# Mutating a nanobody against a Vibrio DjlA domain protein

The starting design was a 121-residue nanobody set against a largely helical surface of its target, a co-chaperone DjlA N-terminal domain-containing protein from Vibrio.

Target sequence: MFIGNLNKDQQGVLLAIAQKLINVDGQVSVEEVAILEQIKLQCDTDVEALSYTEESMITLFPDRRSKVSLLVEILGVAYSDTEYCKQEQDFLTRLASNLSINDDELQKLTDWVTRQLNLVQEVALLMEE

Starting nanobody: QVQLQESGGGLVQAGGSLRLSCTYSGQTSSIVALGWFRQAPGKERETVATILSSSPVTQYADAVKGRFTISRDNAKDTVYLEMNSLKPEDTAVYYCASSRPYWYLVIWLNWGQGTQVTVSS

Predicted structure:
């Protein structure tokens, strides 16, 4: 949805973060792999996962639009399945902290993503009736 | 819409083997994963095995690992479930399903009518 707000390097970091997130509990579903492929299809041509450090995050995403765009996309990955674990919560908290996004703002973004996923599920069911 | 049709069910003795087939047709370009599910009488439907449409990435329920194999033939628009070392607890109606992406959701919305597998002791 907001991948177009990111430049190629930021898109590469997005892919790397999404890959780490789906592997955080040691179990990777076919659905999660499919979601990663859908994200990659929305990226610019030839974008691949790009290594990053926690310390580099504020430099790689210097403006609020890039920070929020990254977090919303990663939150979408995290909340897309029915099993949301403590390891994923800890990962998201650390990611937001590395971007200087506080817990209250992370919760607002999480609430927004959750509402959007519920709306998407509702309309998807209507389309398949 | 995607239409799915299962075949290959039947009665088999414990320790035996069966191969289920599922052909799919219609608006298949949006399928991201295919799968086999099962439902025994009085129980909830459960995942048996799933496969990504774009690559050979698979996932299996613990109860069937090492005994069942999911595969697909994209030229024939067909997904298979090879079932070996069958046990009476494998008795169920087996359903084929396809999934579609909706933003960050992968939803299993298109289902076949099912094929009965009965494993006698």
């Amino acid at each position: 949805m907001f991948i177009g707000n990111l430049n190629k390097d930021q898109q590469g970091v997005l892919l790397a973060i999404a890959q780490k997130l789906i592997n955080v509990d040691g179990q990777v579903s076919v659905e999660e792999v499919a979601i990663l492929e859908q994200i990659k299809l929305q990226c610019d041509t030839d974008v691949e996962a790009l290594s990053y450090t926690e310390e580099s995050m504020i430099t790689l995403f210097p403006d609020r639009r890039s920070k929020v765009s990254l977090l919303v996309e990663i939150l979408g990955v995290a909340y897309s399945d029915t099993e949301y674990c403590k390891q994923e919560q800890d990962f998201l908290t650390r990611l937001a902290s590395n971007l200087s996004i506080n817990d209250d703002e992370l919760q607002k973004l999480t609430d927004w993503v959750t509402r959007q996923l519920n709306l998407v599920q509702e309309v998807a069911l209507l389309m398949e009736e | 819409q995607v239409q799915l049709q299962e075949s290959g069910g039947g009665l088999v003795q414990a320790g035996g083997s069966l191969r289920l087939s599922c052909t799919y047709s219609g608006q298949t370009s949006s399928i991201v994963a295919l799968g086999w599910f099962r439902q025994a009488p009085g129980k909830e439907r459960e995942t048996v095995a799933t496969i990504l449409s774009s690559s050979p990435v698979t996932q299996y329920a613990d109860a069937v690992k090492g005994r069942f194999t999911i595969s697909r033939d994209n030229a024939k628009d067909t997904v298979y479930l090879e079932m070996n070392s069958l046990k009476p607890e494998d008795t169920a109606v087996y359903y084929c399903a396809s999934s579609r992406p909706y933003w960050y959701l992968v939803i299993w919305l298109n289902w076949g009518q099912g094929t009965q597998v009965t494993v006698s002791s």

All structures and effects described here were computed rather than measured, and real binding may differ. Residues are numbered sequentially along each chain, not by an antibody scheme.

The nanobody's CDR3 supplied most of the interface. Its Y102, W103, Y104 and L105 lay against mostly nonpolar side chains, while R100 formed a salt bridge with target E128. CDR2 covered target S29, V30, V33 and A34 and hydrogen-bonded to E37, and CDR1 also touched A34. Each round mutated the best nanobody so far, called the incumbent, and was judged against it.

Round 1. For T58F with Y104N, the predicted binding outlook was negative. Y104 had nestled among target I35, I39, E73, G76 and V77, hydrogen-bonding to E73 and, through the backbone, to S80. Asparagine reached only G76. In CDR2, position 58 grazed target V30 with either side chain. The shorter residue at 104 seemed the likelier cause, although the mutations were not tested separately. The starting design stayed.

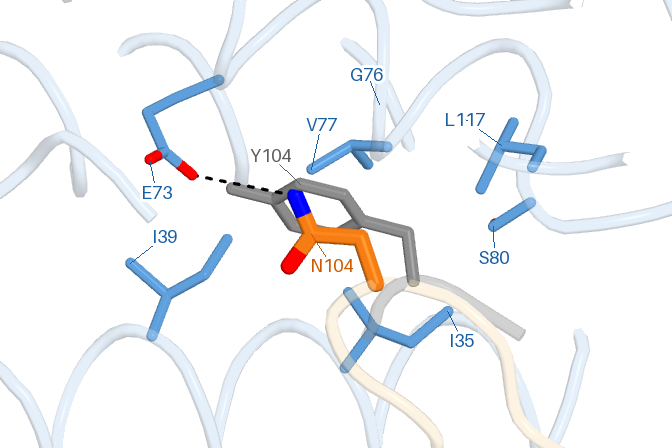
Y104N, with the old side chain gray, the new one orange, and target residues including I35, I39, E73 and G76 blue. Here and below, any dashes link polar atoms that lie close in one sampled model; the text goes by what most predictions agree on, which may be fewer bonds.

Round 2. With L105G introduced, predicted affinity fell sharply. This CDR3 leucine had rested against target S80, L117, V120 and Q121, and without it the nanobody could not be placed reliably. Glycine probably both emptied a hydrophobic site and loosened the loop, and leucine was retained.

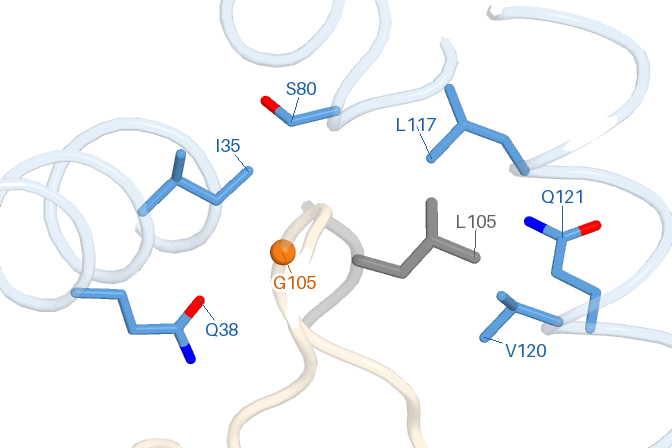
L105G beside target S80, L117, V120 and Q121.

Round 3. On W108N, the computed call was far worse. The CDR3 tryptophan had donated a hydrogen bond to target E31, whereas the variant had no dependable binding arrangement and was discarded. Asparagine can also donate such a bond, so the reach or bulk of the indole ring may have been what mattered.

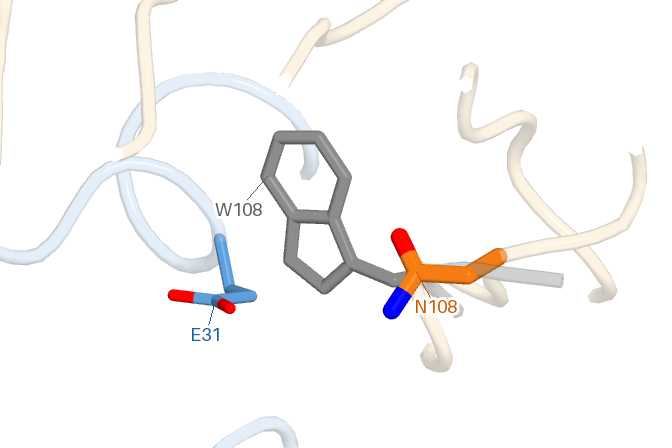
W108N beside target E31.

Round 4. The T50D and L109F variant looked, in prediction, like neither a better nor a worse binder than the incumbent. In CDR2, aspartate kept threonine's contact with target V30 but brought a negative charge near E31. In CDR3, phenylalanine leaned on target E128 just as leucine had. Largely preserved packing may explain the tie, which left the incumbent in place.

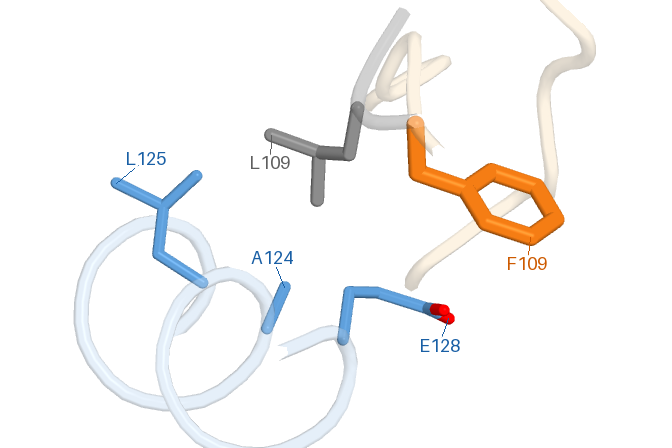
L109F beside target A124, L125 and E128.

Round 5. Y102N with I107S gave a much worse predicted binder. Y102 had covered target A124 and M127 and hydrogen-bonded to E128, while I107 only brushed target Q121 and A124. With small polar residues at both CDR3 positions, the nanobody's placement became uncertain. Lost nonpolar surface was a plausible reason, though neither mutation could be blamed alone, and both were dropped.

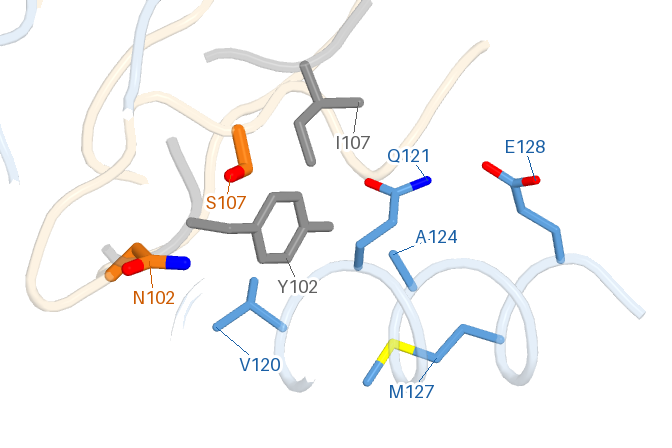
Y102N and I107S beside target Q121, A124, M127 and E128.

Round 6. For V32I, the modelled outlook for binding was negative. Valine in CDR1 touched target A34, and the larger isoleucine kept that contact while also reaching Q38. The contacts did not explain the decline, and valine stayed.

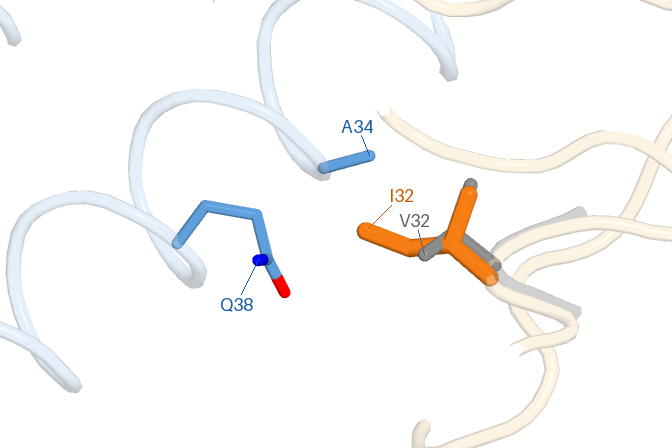
V32I beside target A34 and Q38.

Round 7. With Y104G introduced, expected affinity dropped steeply. Glycine left no side chain to fill the space among target I35, I39, G76 and V77 or to bond with E73, and no trustworthy complex emerged. This rejected single mutation showed that position 104 mattered in itself, presumably for packing, loop shape or both.

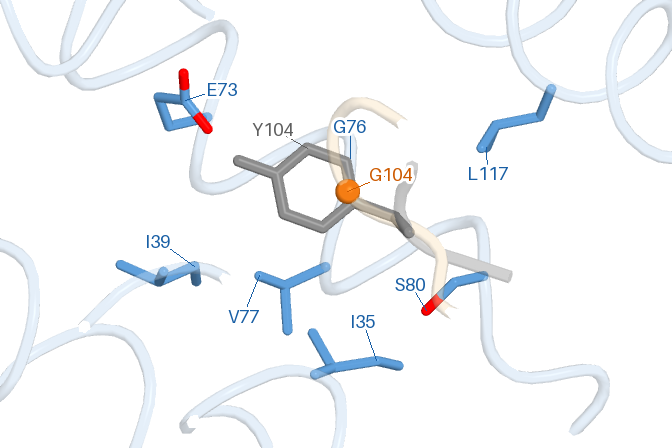
Y104G among target I35, I39, E73, G76 and V77.

Round 8. On Y104K with L109D, the predicted call was better. Lysine kept tyrosine's contacts with target I39, G76 and V77, gave up I35 and S80, and replaced the hydrogen bond to E73 with a salt bridge. Its long hydrocarbon stem and charged tip plausibly suited a nonpolar site containing an acid. D109 still touched target E128, now with like charges close together. Nanobody W103 exchanged target V120 for V72 and V113, and nanobody Y102 lost its hydrogen bond to E128. The salt bridge was an attractive explanation, but the mutations came together, and both entered the new incumbent.

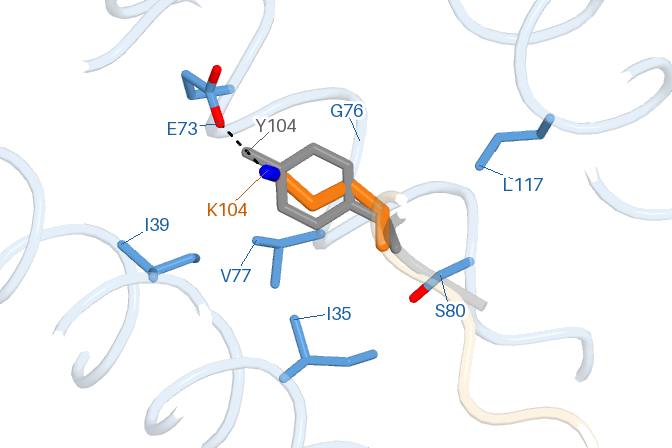
Y104K among target I39, E73, G76 and V77.

Round 9. The D109W variant was predicted to bind about as well as the incumbent. Tryptophan removed the like-charge pairing with target E128 and settled against A124, while nanobody Y102 lost target M127. Either these effects cancelled or position 109 mattered little. Aspartate remained.

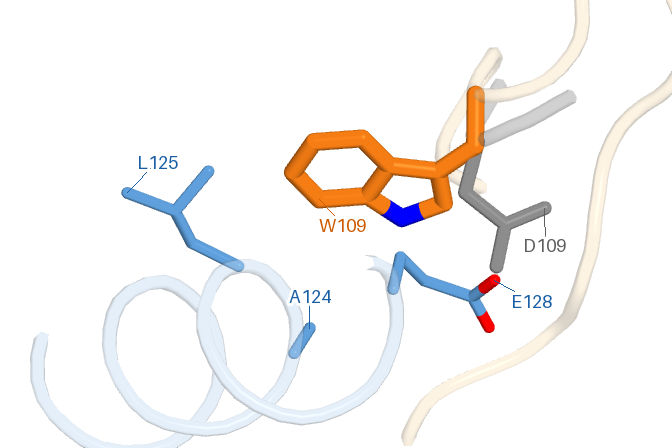
D109W beside target A124, L125 and E128.

Round 10. P101A with W103R made a far weaker binder in prediction. Alanine preserved proline's contact with target Q38. W103 had spanned target M1, V72, V113, Q116 and L117, but arginine met only M1 and V120. A charged group probably suited this nonpolar patch poorly, though losing proline's rigidity could also have hurt CDR3. Neither was kept.

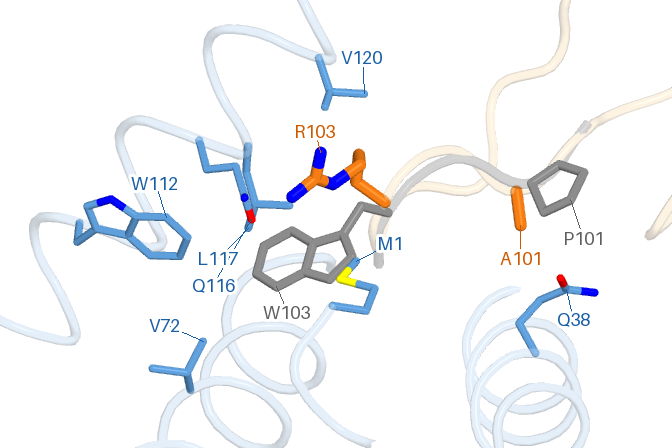
W103R and P101A with target M1, Q38, V72, Q116, L117 and V120.

Round 11. For A33E, the computed binding outlook was strongly negative. The small CDR1 alanine had only skimmed target V30, whereas glutamate pressed against V30 and the similarly charged E31. Nanobody W108 lost its hydrogen bond to that E31, and Y102 lost target M127. Repulsion and crowding likely outweighed the added contact, and alanine stayed.

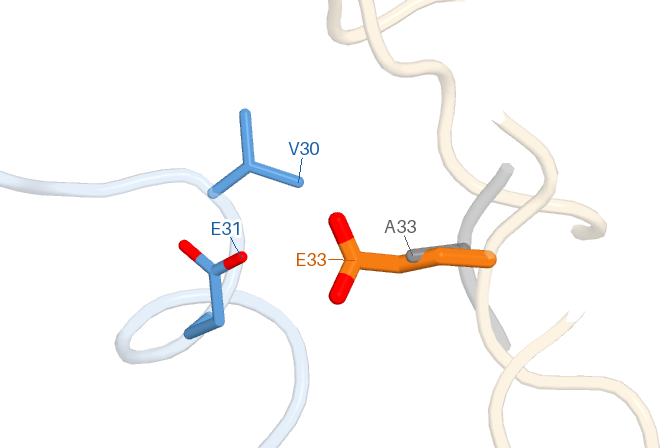
A33E beside target V30 and E31.

Round 12. With L52T and K104Y introduced, modelled affinity fell. The restored tyrosine regained target I35 but offered E73 a hydrogen bond in place of the salt bridge, and nanobody W103 lost target V72. In CDR2, threonine kept target V30 and V33 but released A34, while nanobody V32, S55 and V57 gained contacts with target Q38, E37 and V33, respectively. The result fitted a preference for lysine at 104 without isolating it, and the incumbent stood.

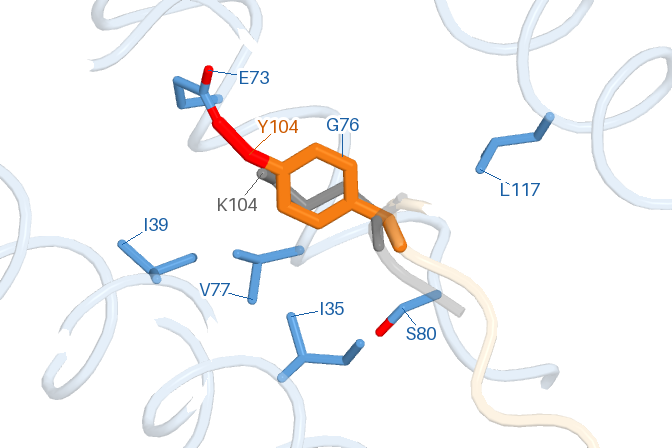
K104Y among target I35, I39, E73, G76 and V77.

Round 13. On L52T with I107T, the predicted verdict was far worse. Threonine at 52 again gave up target A34, with the same gains nearby. In CDR3, I107 had rested on target A124 in the incumbent, but threonine scarcely reached it, and nanobody L105 lost target S80 and L117. Isoleucine may have helped seat the loop, although L52T could have shared the cost. The pair was rejected.

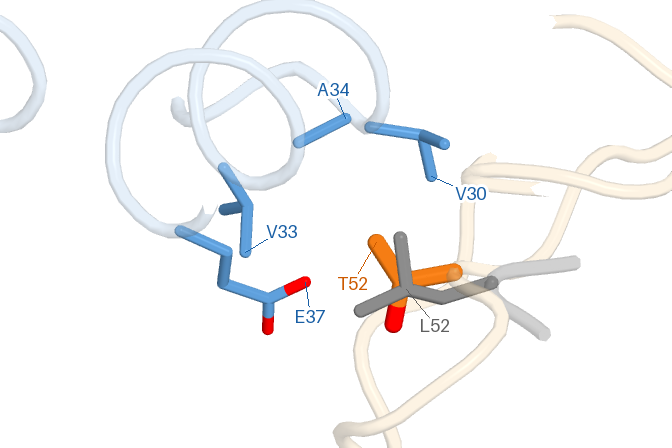
L52T beside target V30, V33, A34 and E37.

Round 14. P101D with I107R produced a much poorer predicted binder. Aspartate almost lost proline's contact with target Q38, while arginine left target A124 for L125 and a salt bridge with E128. Nanobody V32, Y102 and W103 lost target A34, M127 and V113, respectively. The new salt bridge apparently could not repay such widely disturbed packing, and neither mutation was carried forward.

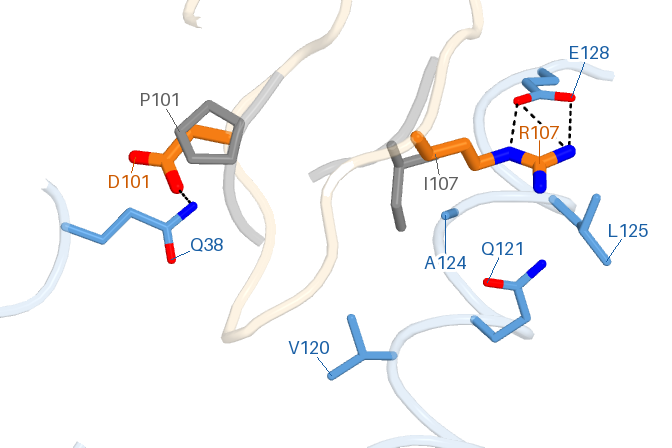
I107R and P101D with target Q38, A124, L125 and E128.

Round 15. The K104P variant looked, as modelled, like a far worse binder than the incumbent. Proline kept target G76 but lost I39, V77 and the E73 salt bridge, meeting Q116 and L117 instead. Nanobody W103 moved from target L117 to W112 and a hydrogen bond with E73, and Y102 lost target A124. Proline's constrained backbone seemed to have rearranged the tip of CDR3, and lysine was kept.

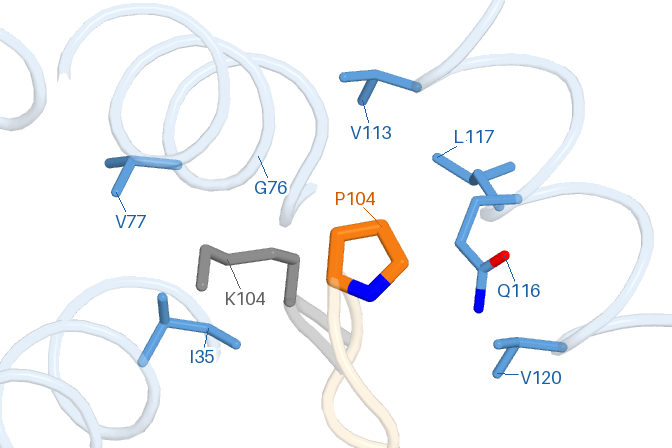
K104P among target G76, V77, Q116 and L117.

Round 16. S99A gave a better predicted binder. Neither serine nor alanine at this CDR3 position made lasting contact with the target, so the contacts did not explain the gain. Removing the hydroxyl might have favored the loop's bound shape, but that was conjecture. The variant became the incumbent.

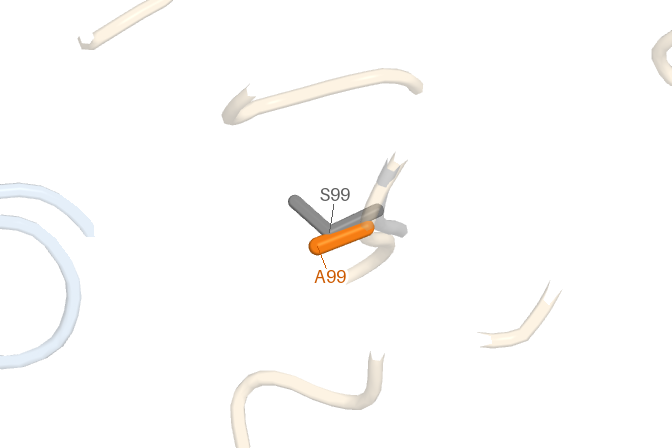
S99A, with no target residue close enough to be drawn.

Round 17. For L52T with V57A, the predicted binding outlook was neutral. Threonine kept target V33 but lost V30 and A34. Its CDR2 neighbor at 57 went from grazing target V30 to resting on V33, while nanobody V32 reached target Q38 and nanobody S55 hydrogen-bonded to target E37. These gains may have offset the losses, and the incumbent was unchanged.

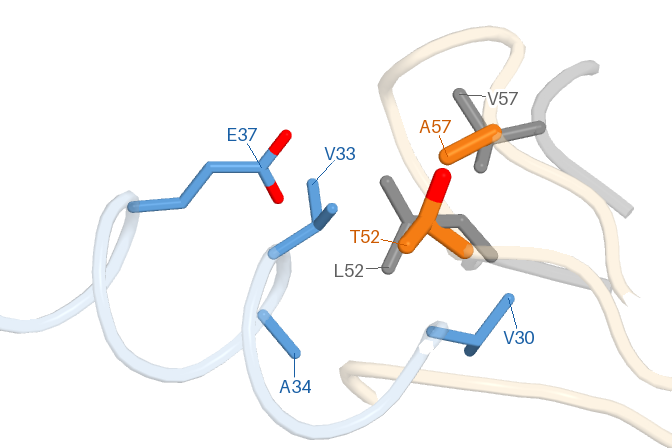
L52T and V57A beside target V30, V33, A34 and E37.

The best design overall came from round 16 and carried S99A, Y104K and L109D. It was predicted to bind far better than the starting design, with a confidently modelled interface.

Final nanobody: QVQLQESGGGLVQAGGSLRLSCTYSGQTSSIVALGWFRQAPGKERETVATILSSSPVTQYADAVKGRFTISRDNAKDTVYLEMNSLKPEDTAVYYCASARPYWKLVIWDNWGQGTQVTVSS

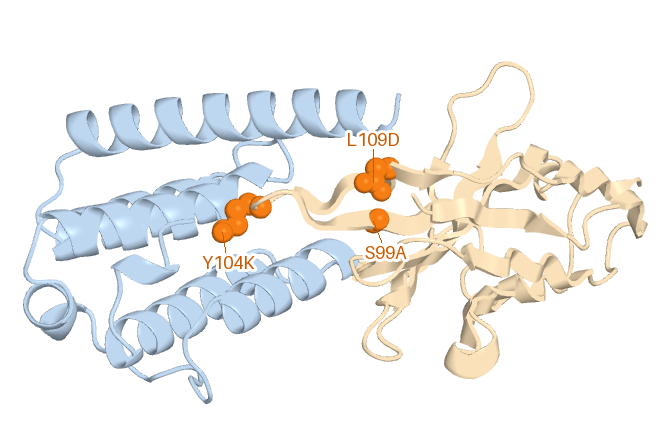
The final complex, with the target pale blue, the nanobody pale orange, and the side chains changed by S99A, Y104K and L109D as orange spheres.

Against this target, the predictions favored an interface carried by CDR3. Position 104 did best with a long side chain able to lie against target I39, G76 and V77 and engage E73, with lysine in the best designs. Around it, they favored leucine at 105 against target L117 and V120, and tryptophan at 108 to reach target E31. Paired mutations also supported keeping the nanobody's rigid P101, aromatic Y102 and W103, and nonpolar I107. Alanine was preferred to serine at 99, while position 109 and CDR2 positions 50, 52 and 57 tolerated change in some combinations.

The predictions disfavored glycine, asparagine or proline at 104, small or charged replacements for the other large residues from 102 to 108, isoleucine at 32, and glutamate at 33 beside target E31. An added contact or salt bridge was no assurance of improvement, and the designs expected to bind best kept the nonpolar packing of CDR3 largely intact.